# Editing an antibody against a HicB-like antitoxin

One glutamate, on a strand of a bacterial HicB-like antitoxin domain protein, met four antibody side chains at once: an arginine, a tyrosine, a tryptophan and a phenylalanine. That protein was the target, and the binder was an antibody Fv, made of heavy-chain and light-chain variable domains. All structures and binding effects described here were inferred by computation, not observed.

Target sequence: MKKGLNKLSYTVVFAAAEEGGYTATVPALPGCISEGDTFEQAKKNIAEAIGLYLEVTKPKDRASGLADFVIAPVSVSA

Starting design: VH: EVQLVESGGGLVQPGGSLRLSCAASGFTIDNRWIHWVRKAPGKGLEWVARINVSSGFTRYADSVKGRFTISADTSKNTAYLQMNSLRAEDTAVYYCSRGIPVNPFAFEYWGQGTLVTVSS VL: DIQMTQSPSSLSASVGDRVTITCRASQDIDYYLAWYQEKPGKAPKLLIYSAFILQSGVPSRFSGSRSGTDFTLTISSLQPEDFATYYCQQSQGYPLTFGQGTKVEIK

The predicted pose of the binder on its target:
């Protein structure tokens, strides 16, 4: 049986800037942030930042209430 | 050992120009964000500019936008700040800095600074 | 722009004292705050990032915390090398901004 498969998934918020590029933040990891000039670069950068963040913090330092949330389309009549 | 060394400061008249250099050693500036931060006499720290070296994308504080240009030369492992139309309020010690890997906006490495004096 | 207001502007303290410095953001900055120590003639030194994470090599007497838009740097037992000026810095948004600084002086 393989041990060492990390199946941790974190929701990342990518905020696009008008000038281009993205800031990436992680709601469950207070203060975890990165940036990239493209979405793919920002995605790579935040994945690295998450890994290092987990190495230097303890579970008690992380947001305990990764709140359940739902993202869904809502249709309206205009 | 990671080092950043600023150079190019000096005395310049209002309206003049100066180019600052930030020579990096112990790491390559590729894939890094390099920032300039300044401290005016008797005042606090003020962020000035940033470059993403790999893409060339830049950002500036409003106080310097249109007058200063940040750039990098990866072959020399050096970032630059071209300062044009200098004003008395630009008088400061200028630092270049680099963030930590887990938070590129938390500046772990700073140079020793280079003094720019804008005076008649 | 996000304004960072530090208090106090200066304080006098003795070796061994508990020192508390606060920084208030003009809007929500989540945990995107760093603390720096500056000594005369030296570049700033990163103490704390992400509001509460101690930078490698920084003594454990330093700590940071957040309550809403108020951030606190605490030195639990002041040492002779801790007399310096301290700055907070937000990174929620550009331009990155610093507080005006707090000078900690020997009493």
């Amino acid at each position: 049986m393989k041990k060492g498969l990390n199946k941790l998934s974190y929701t990342v918020v990518f905020a696009a800037a008008e000038e281009g590029g993205y800031t990436a933040t992680v709601p469950a990891l207070p203060g975890c942030i990165s940036e990239g000039d493209t979405f793919e670069q920002a995605k790579k950068n935040i994945a690295e930042a998450i890994g290092l963040y987990l190495e230097v913090t303890k579970p008690k330092d992380r947001a305990s209430g990764l709140a359940d949330f739902v993202i869904a389309p809502v249709s309206v009549s205009a | 050992e990671v080092q950043l060394v600023e150079s190019g400061g000096g005395l310049v008249q209002p309206g003049g120009s100066l180019r600052l250099s930030c020579a990096a050693s112990g790491f390559t500036i590729d894939n890094r964000w390099i920032h300039w931060v300044r401290k005016a006499p008797g005042k606090g720290l003020e962020w000035v500019a940033r470059i993403n070296v790999s893409s060339g994308f830049t950002r500036y504080a409003d106080s310097v936008k249109g007058r200063f240009t940040i750039s990098a030369d990866t072959s020399k492992n050096t970032a630059y700040l071209q300062m044009n139309s200098l004003r008395a309020e630009d008088t400061a010690v200028y630092y270049c800095s680099r963030g930590i890997p887990v938070n590129p906006f938390a500046f772990e490495y700073w140079g020793q600074g280079t003094l720019v004096t804008v005076s008649s | 722009d996000i304004q960072m207001t530090q208090s106090p502007s200066s304080l006098s303290a003795s070796v061994g004292d508990r020192v508390t410095i606060t920084c208030r953001a003009s809007q929500d900055i989540d945990y995107y705050l760093a603390w720096y120590q500056e000594k005369p003639g030296k570049a700033p030194k990163l103490l704390i990032y992400s509001a509460f994470i101690l930078q490698s090599g920084v003594p454990s007497r330093f700590s940071g915390s957040r309550s809403g838009t108020d951030f606190t740097l605490t030195i639990s037992s002041l040492q002779p090398e801790d007399f310096a000026t301290y700055y907070c810095q937000q990174s929620q948004g550009y331009p990155l901004t610093f507080g005006q600084g707090t000078k900690v002086e020997i009493k």

Residues are numbered sequentially along each chain, not by an antibody scheme. The glutamate was target E35. Around it, heavy-chain CDR-H2 reached target E19, D37 and Q41, while CDR-H3 lay against the strand at I33 and S34 and a helix at L52. Light-chain loops covered target P30 and G31 and extended to Y53, T57 and D61. Each round was compared with the best design so far, called the parent.

## Round 1: heavy-chain P101->I

Heavy-chain P101, in CDR-H3, only grazed target L52. Taken on its own, the edit appeared neutral for predicted binding, and the parent stood. Isoleucine rested against target E48, but that contact brought no evident advantage.

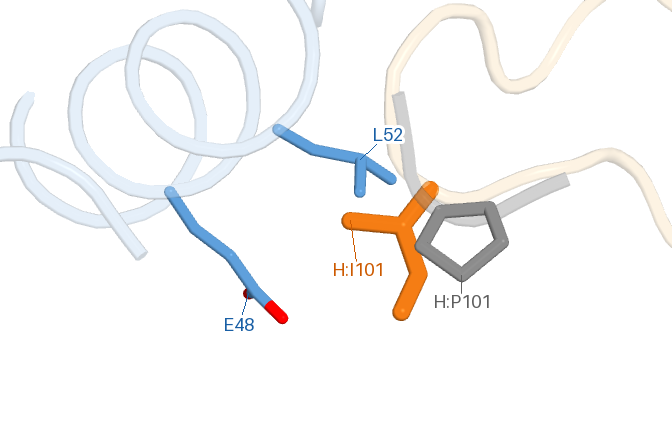
Heavy-chain P101->I, with the old side chain in gray, the new one in orange, and target E48 and L52 in blue. Dashes in these pictures mark polar contacts in a single prediction; the description keeps to bonds found in a majority of the models.

## Round 2: light-chain G93->A

Light-chain G93, in CDR-L3, had no lasting contact with the target. Modelled binding remained comparable after the edit, and glycine stayed. Alanine made no lasting contact either, so its methyl group probably had nothing to engage.

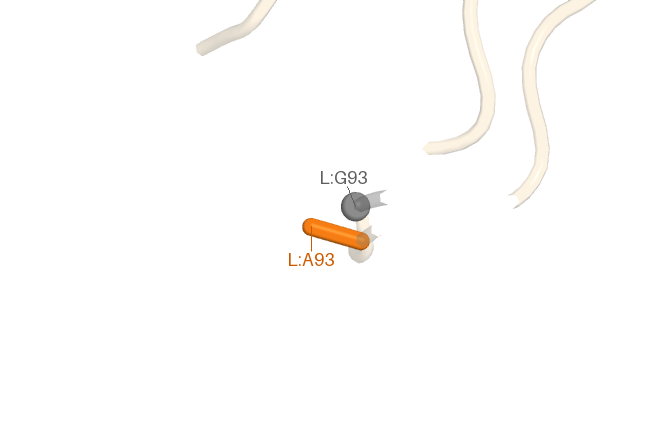
Light-chain G93->A, with no target residue near enough to draw.

## Round 3: heavy-chain P104->V

Heavy-chain P104, in CDR-H3, lay against target S34. Relative to the parent, valine was predicted to favor complex formation, and it was carried forward.

Valine kept that contact and added a backbone-to-backbone hydrogen bond with target I33. Proline lacks an amide hydrogen and restricts the backbone, so replacing it plausibly let the loop pair with the target strand. Elsewhere, heavy-chain W33 gained a hydrogen bond to target E35 and contact with N45, and heavy-chain R59 bonded to the backbone of target G20.

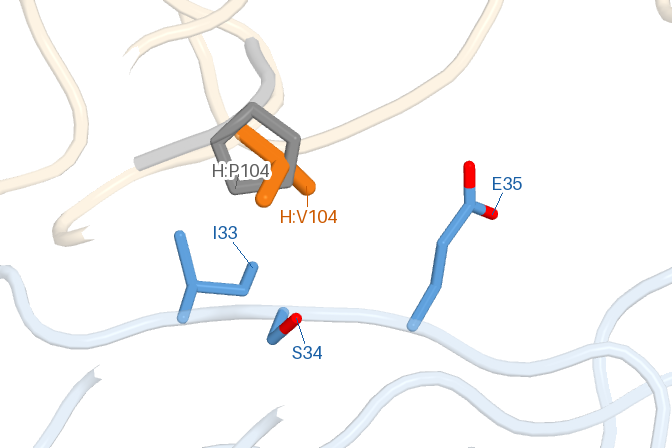
Heavy-chain P104->V beside target I33, S34 and E35.

## Round 4: light-chain Y31->W

Light-chain Y31, in CDR-L1, rested on target P30. The variant was expected to bind on par with the parent and was set aside. Tryptophan covered the same proline, suggesting that either aromatic side chain served.

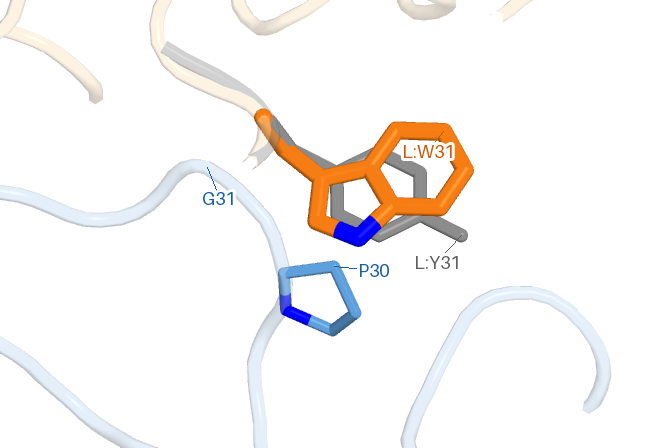
Light-chain Y31->W near target P30 and G31.

## Round 5: heavy-chain S55->N

Heavy-chain S55, in CDR-H2, touched target D37 and hydrogen-bonded to it. By itself, the edit appeared to disfavor binding in the model, so serine stayed. Asparagine made the same contacts, which therefore did not explain the loss.

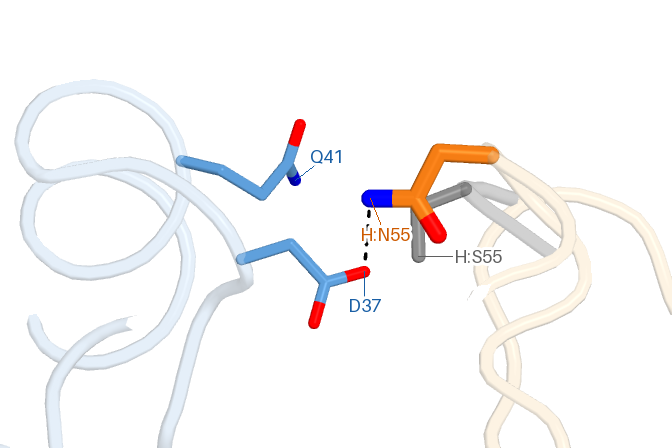
Heavy-chain S55->N with target D37 and Q41.

## Round 6: heavy-chain F57->W

Heavy-chain F57, also in CDR-H2, sat against target G20 and D37. Predicted binding improved after the edit, and the variant became the parent.

Tryptophan spread across target G21, E35, G36 and D37, although heavy-chain S55 no longer pressed against that aspartate. Glycines leave a strand's backbone exposed, and the broad indole ring probably covered this flat surface better than a phenyl ring.

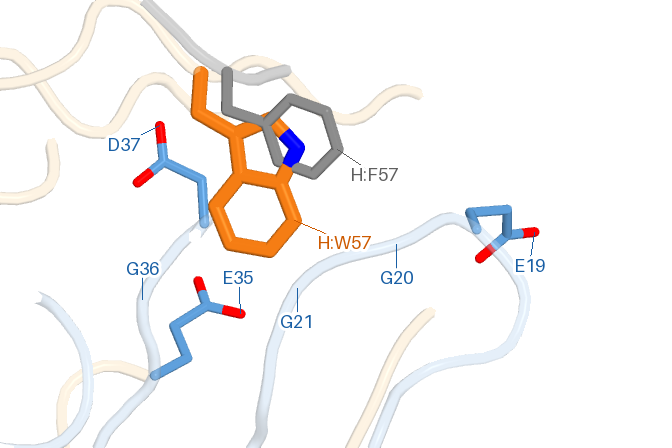
Heavy-chain F57->W beside target E19, G20, G21, E35, G36 and D37.

## Round 7: heavy-chain W57->K

Lysine next replaced the tryptophan that spanned target G21 and E35 through D37. Relative to the parent, the edit was computed to disfavor complex formation strongly, and tryptophan was retained.

Lysine touched only target D37 and formed no salt bridge. Heavy-chain N52 gained a hydrogen bond to that aspartate and heavy-chain S55 leaned on it again, without making up the loss. Despite its acidic residues, this patch seemed to reward broad coverage over positive charge.

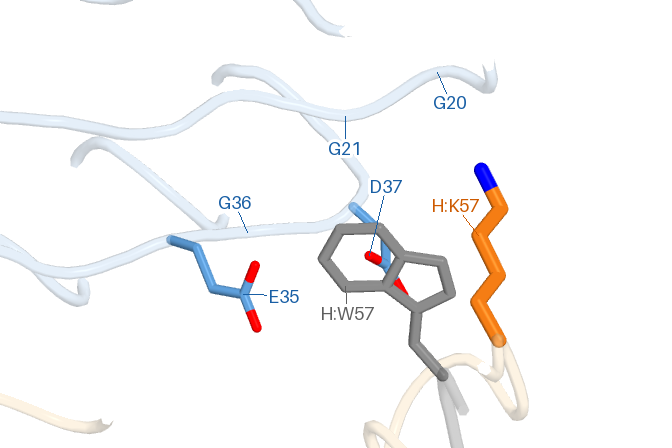
Heavy-chain W57->K with target G20, G21, E35, G36 and D37.

## Round 8: heavy-chain N52->Q

Heavy-chain N52, in CDR-H2, made only glancing contact with target E35 and N45. The variant was predicted to bind more tightly than the parent and replaced it.

Glutamine, one methylene longer, brushed target G36, D37, Q41 and N45, while light-chain I53 gained contact with target V56. These small changes offered no clear explanation for the gain.

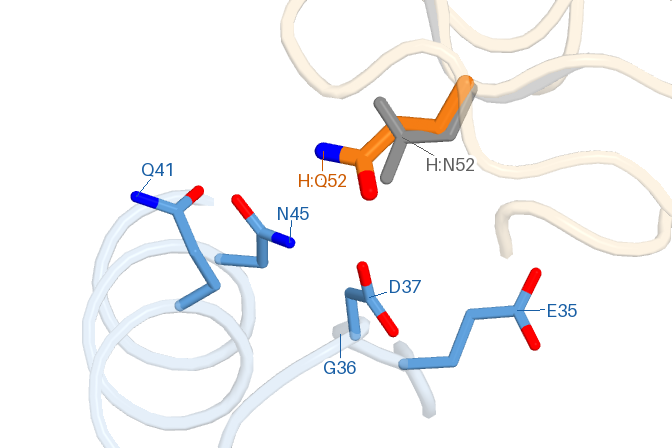
Heavy-chain N52->Q among target E35, G36, D37, Q41 and N45.

## Round 9: heavy-chain I100->L + heavy-chain P101->I + light-chain Y31->W + light-chain Y32->N

In this parent, heavy-chain I100 had no persistent target contact, and heavy-chain P101 rested on target L52. Light-chain Y31 covered target P30, and light-chain Y32 met target T25, G31 and I33. Taken together, the edits appeared to favor modelled binding, and all four were carried forward.

Heavy-chain L100 still made no persistent contact, but heavy-chain I101 lay along the target helix at E48, A49 and L52. Light-chain W31 stayed on target P30, while light-chain N32 kept only target I33. Heavy-chain N103 gained a hydrogen bond to the backbone of target G31, and the backbone bond between heavy-chain V104 and target I33, which had lapsed, returned.

The smaller light-chain residue may have let CDR-H3 settle against the target. No single edit could be credited, however, and the two tried alone had appeared neutral in earlier parents.

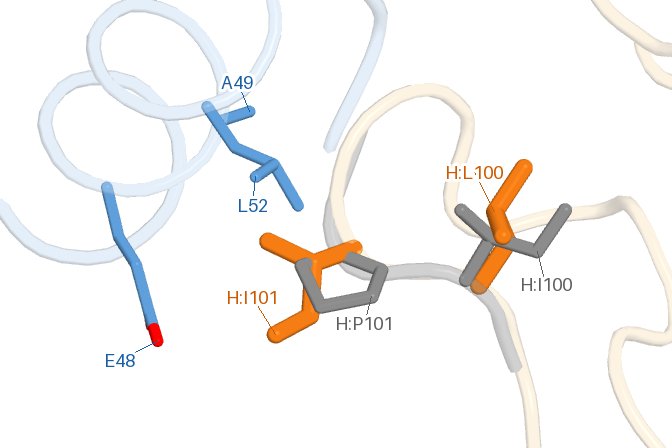
Heavy-chain I100->L + heavy-chain P101->I with target E48, A49 and L52.

## Round 10: heavy-chain S55->T

By now, heavy-chain S55 only skimmed target Q41. Computed binding remained comparable after the edit, and the parent was kept. Threonine skimmed the same residue, while heavy-chain W33 lost its hydrogen bond to target E35. Another small hydroxyl side chain seemed tolerable here.

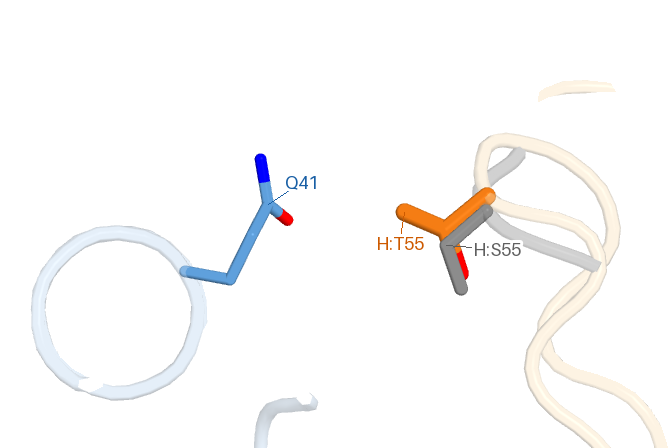
Heavy-chain S55->T near target Q41.

## Round 11: light-chain S50->T

Light-chain S50, in CDR-L2, sat against target G31 and hydrogen-bonded to its backbone. Relative to the parent, threonine was predicted to disfavor complex formation and was dropped.

Threonine still touched target G31 but lost the bond. Light-chain I53 also lost contact with target Y53, although heavy-chain V104 gained one with target E35. The added methyl group may have kept the hydroxyl from lining up with the target loop.

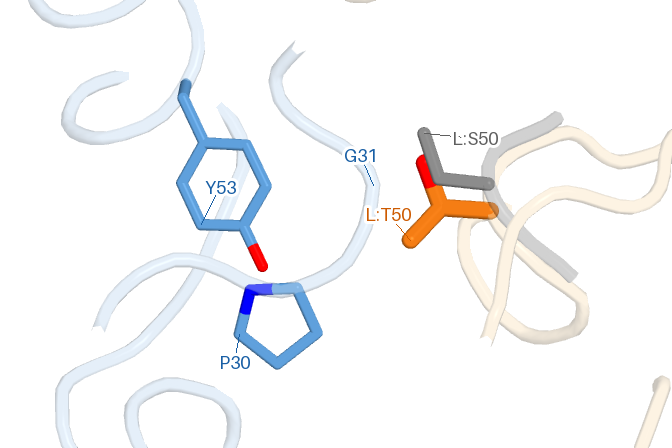
Light-chain S50->T beside target P30, G31 and Y53.

## Round 12: heavy-chain F105->I

Heavy-chain F105, in CDR-H3, covered target T23, I33 and E35. The variant was expected to bind far more loosely than the parent, so phenylalanine stayed.

Isoleucine scarcely reached target I33 and E35, and heavy-chain I101 lost contact with target A49. Hydrophobicity alone was apparently insufficient without the ring's reach and flat face.

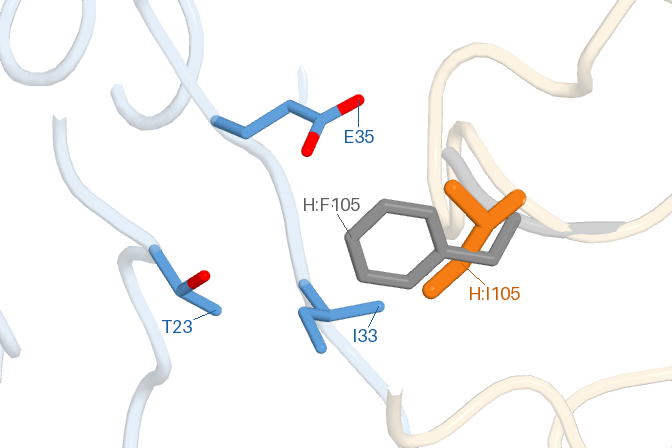
Heavy-chain F105->I with target T23, I33 and E35.

## Round 13: heavy-chain W33->F

Heavy-chain W33, in CDR-H1, lay against target E35 and N45 and hydrogen-bonded to the glutamate. On its own, the edit appeared neutral for predicted binding and was not adopted.

Phenylalanine kept only the packing against target E35. Heavy-chain Q52 and S55, however, gained hydrogen bonds to target D37, which may have offset the loss.

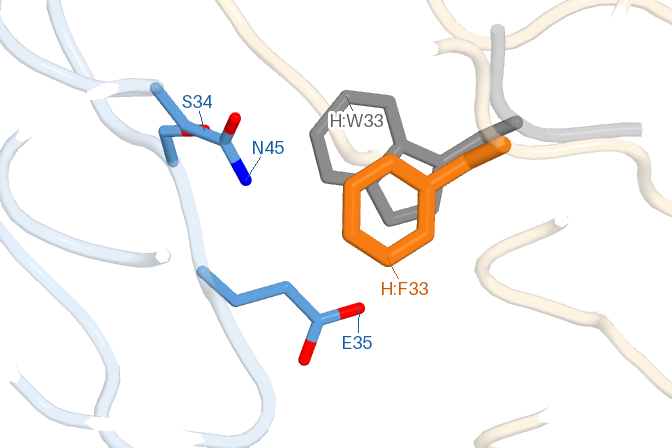
Heavy-chain W33->F near target S34, E35 and N45.

## Round 14: heavy-chain I101->M + heavy-chain N103->H + light-chain Y49->F + light-chain S50->V

Heavy-chain I101 met target E48, A49 and L52, and heavy-chain N103 touched target I33. That asparagine and light-chain S50 both hydrogen-bonded to the backbone of target G31, while light-chain Y49, in the framework, grazed target V56. Modelled binding deteriorated after these edits, and none was kept.

Methionine lost target A49, histidine preserved its bond, and phenylalanine still grazed target V56. Valine touched target G31 but had no hydroxyl to bond with it. Heavy-chain V104 gained packing against target I33, while light-chain I53 lost target Y53. The resemblance to round 11 made the serine replacement a plausible cause, though it was not isolated.

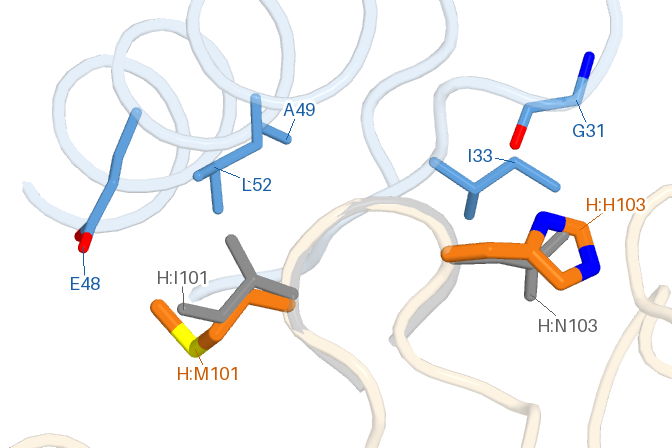
Heavy-chain I101->M + heavy-chain N103->H with target G31, I33, E48, A49 and L52.

## Round 15: light-chain I53->V

Light-chain I53, in CDR-L2, nestled against target Y53, V56 and T57. In the model, valine seemed to leave complex formation unaffected, and the parent stood. The shorter side chain only brushed target V56 and T57, suggesting that close packing here contributed little.

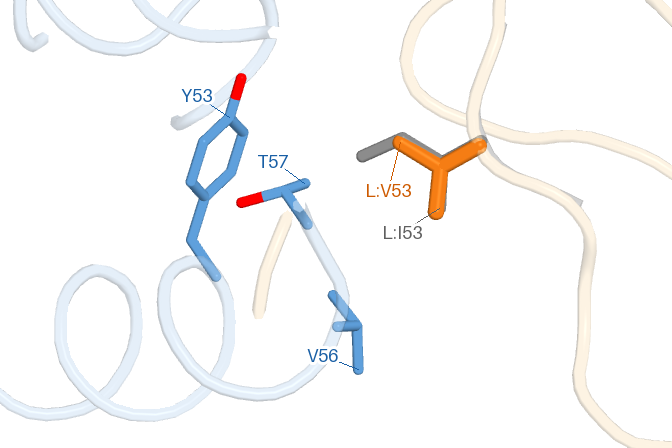
Light-chain I53->V beside target Y53, V56 and T57.

## Round 16: heavy-chain R59->K

Heavy-chain R59, in CDR-H2, lay along target E19 and formed a salt bridge with it. Predicted affinity was on par with the parent's, and arginine stayed. Lysine gave up the packing but kept the bridge, so charge was probably the useful feature.

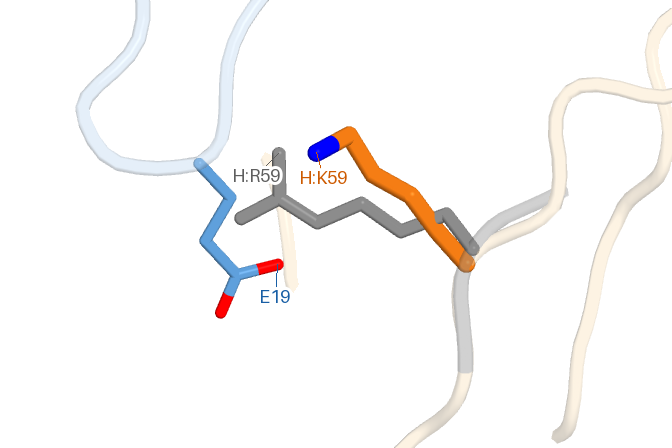
Heavy-chain R59->K near target E19.

## Round 17: heavy-chain S55->Y

Heavy-chain S55 still lay just within reach of target Q41. Taken alone, tyrosine appeared to disfavor computed binding strongly and was discarded.

The ring made fuller contact with target Q41, so lost contacts did not explain the result. With threonine tolerated and asparagine unfavorable, this loop position may have suited only small side chains.

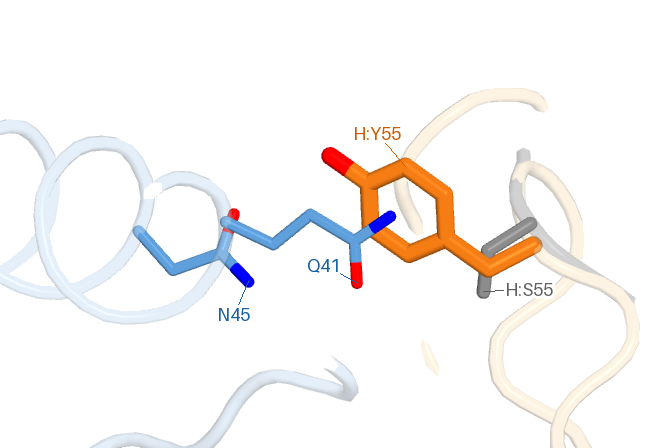
Heavy-chain S55->Y with target Q41 and N45.

## The resulting design

The best design was the one from round 9, carrying heavy-chain N52->Q + F57->W + I100->L + P101->I + P104->V and light-chain Y31->W + Y32->N. It was predicted to bind far better than the starting design, and its interface was modelled with confidence.

Final design: VH: EVQLVESGGGLVQPGGSLRLSCAASGFTIDNRWIHWVRKAPGKGLEWVARIQVSSGWTRYADSVKGRFTISADTSKNTAYLQMNSLRAEDTAVYYCSRGLIVNVFAFEYWGQGTLVTVSS VL: DIQMTQSPSSLSASVGDRVTITCRASQDIDWNLAWYQEKPGKAPKLLIYSAFILQSGVPSRFSGSRSGTDFTLTISSLQPEDFATYYCQQSQGYPLTFGQGTKVEIK

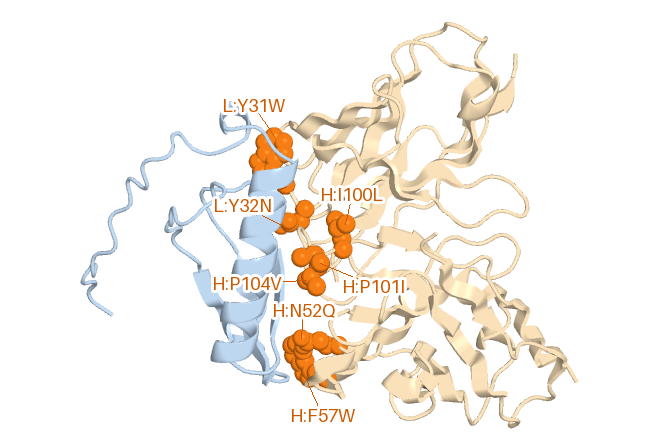
The whole final complex, with the target in pale blue, the binder in pale orange, and side chains that differ from the start as orange spheres.

## What this target wants from a binder

The predictions favored broad aromatic side chains over the target strands, with tryptophan at heavy-chain 57 and phenylalanine at heavy-chain 105. They also favored a CDR-H3 backbone able to pair with target I33, as heavy-chain V102 and V104 did, and a serine at light-chain 50 bonding to target G31. Heavy-chain 55 suited serine or threonine, and glutamine was preferred to asparagine at heavy-chain 52. Heavy-chain I101 covered the target helix, but was favored only within a group of edits.

In the final model, target E35 held a salt bridge with heavy-chain R50 and a hydrogen bond with light-chain Y94, neither of which was varied. Target E19 paired with heavy-chain R59 and K65. Conservative replacements appeared tolerable at heavy-chain 33 and 59 and light-chain 31 and 53.

The predictions argued against proline at heavy-chain 104, larger residues at heavy-chain 55, branching at light-chain 50, and giving up the ring at heavy-chain 57 or 105.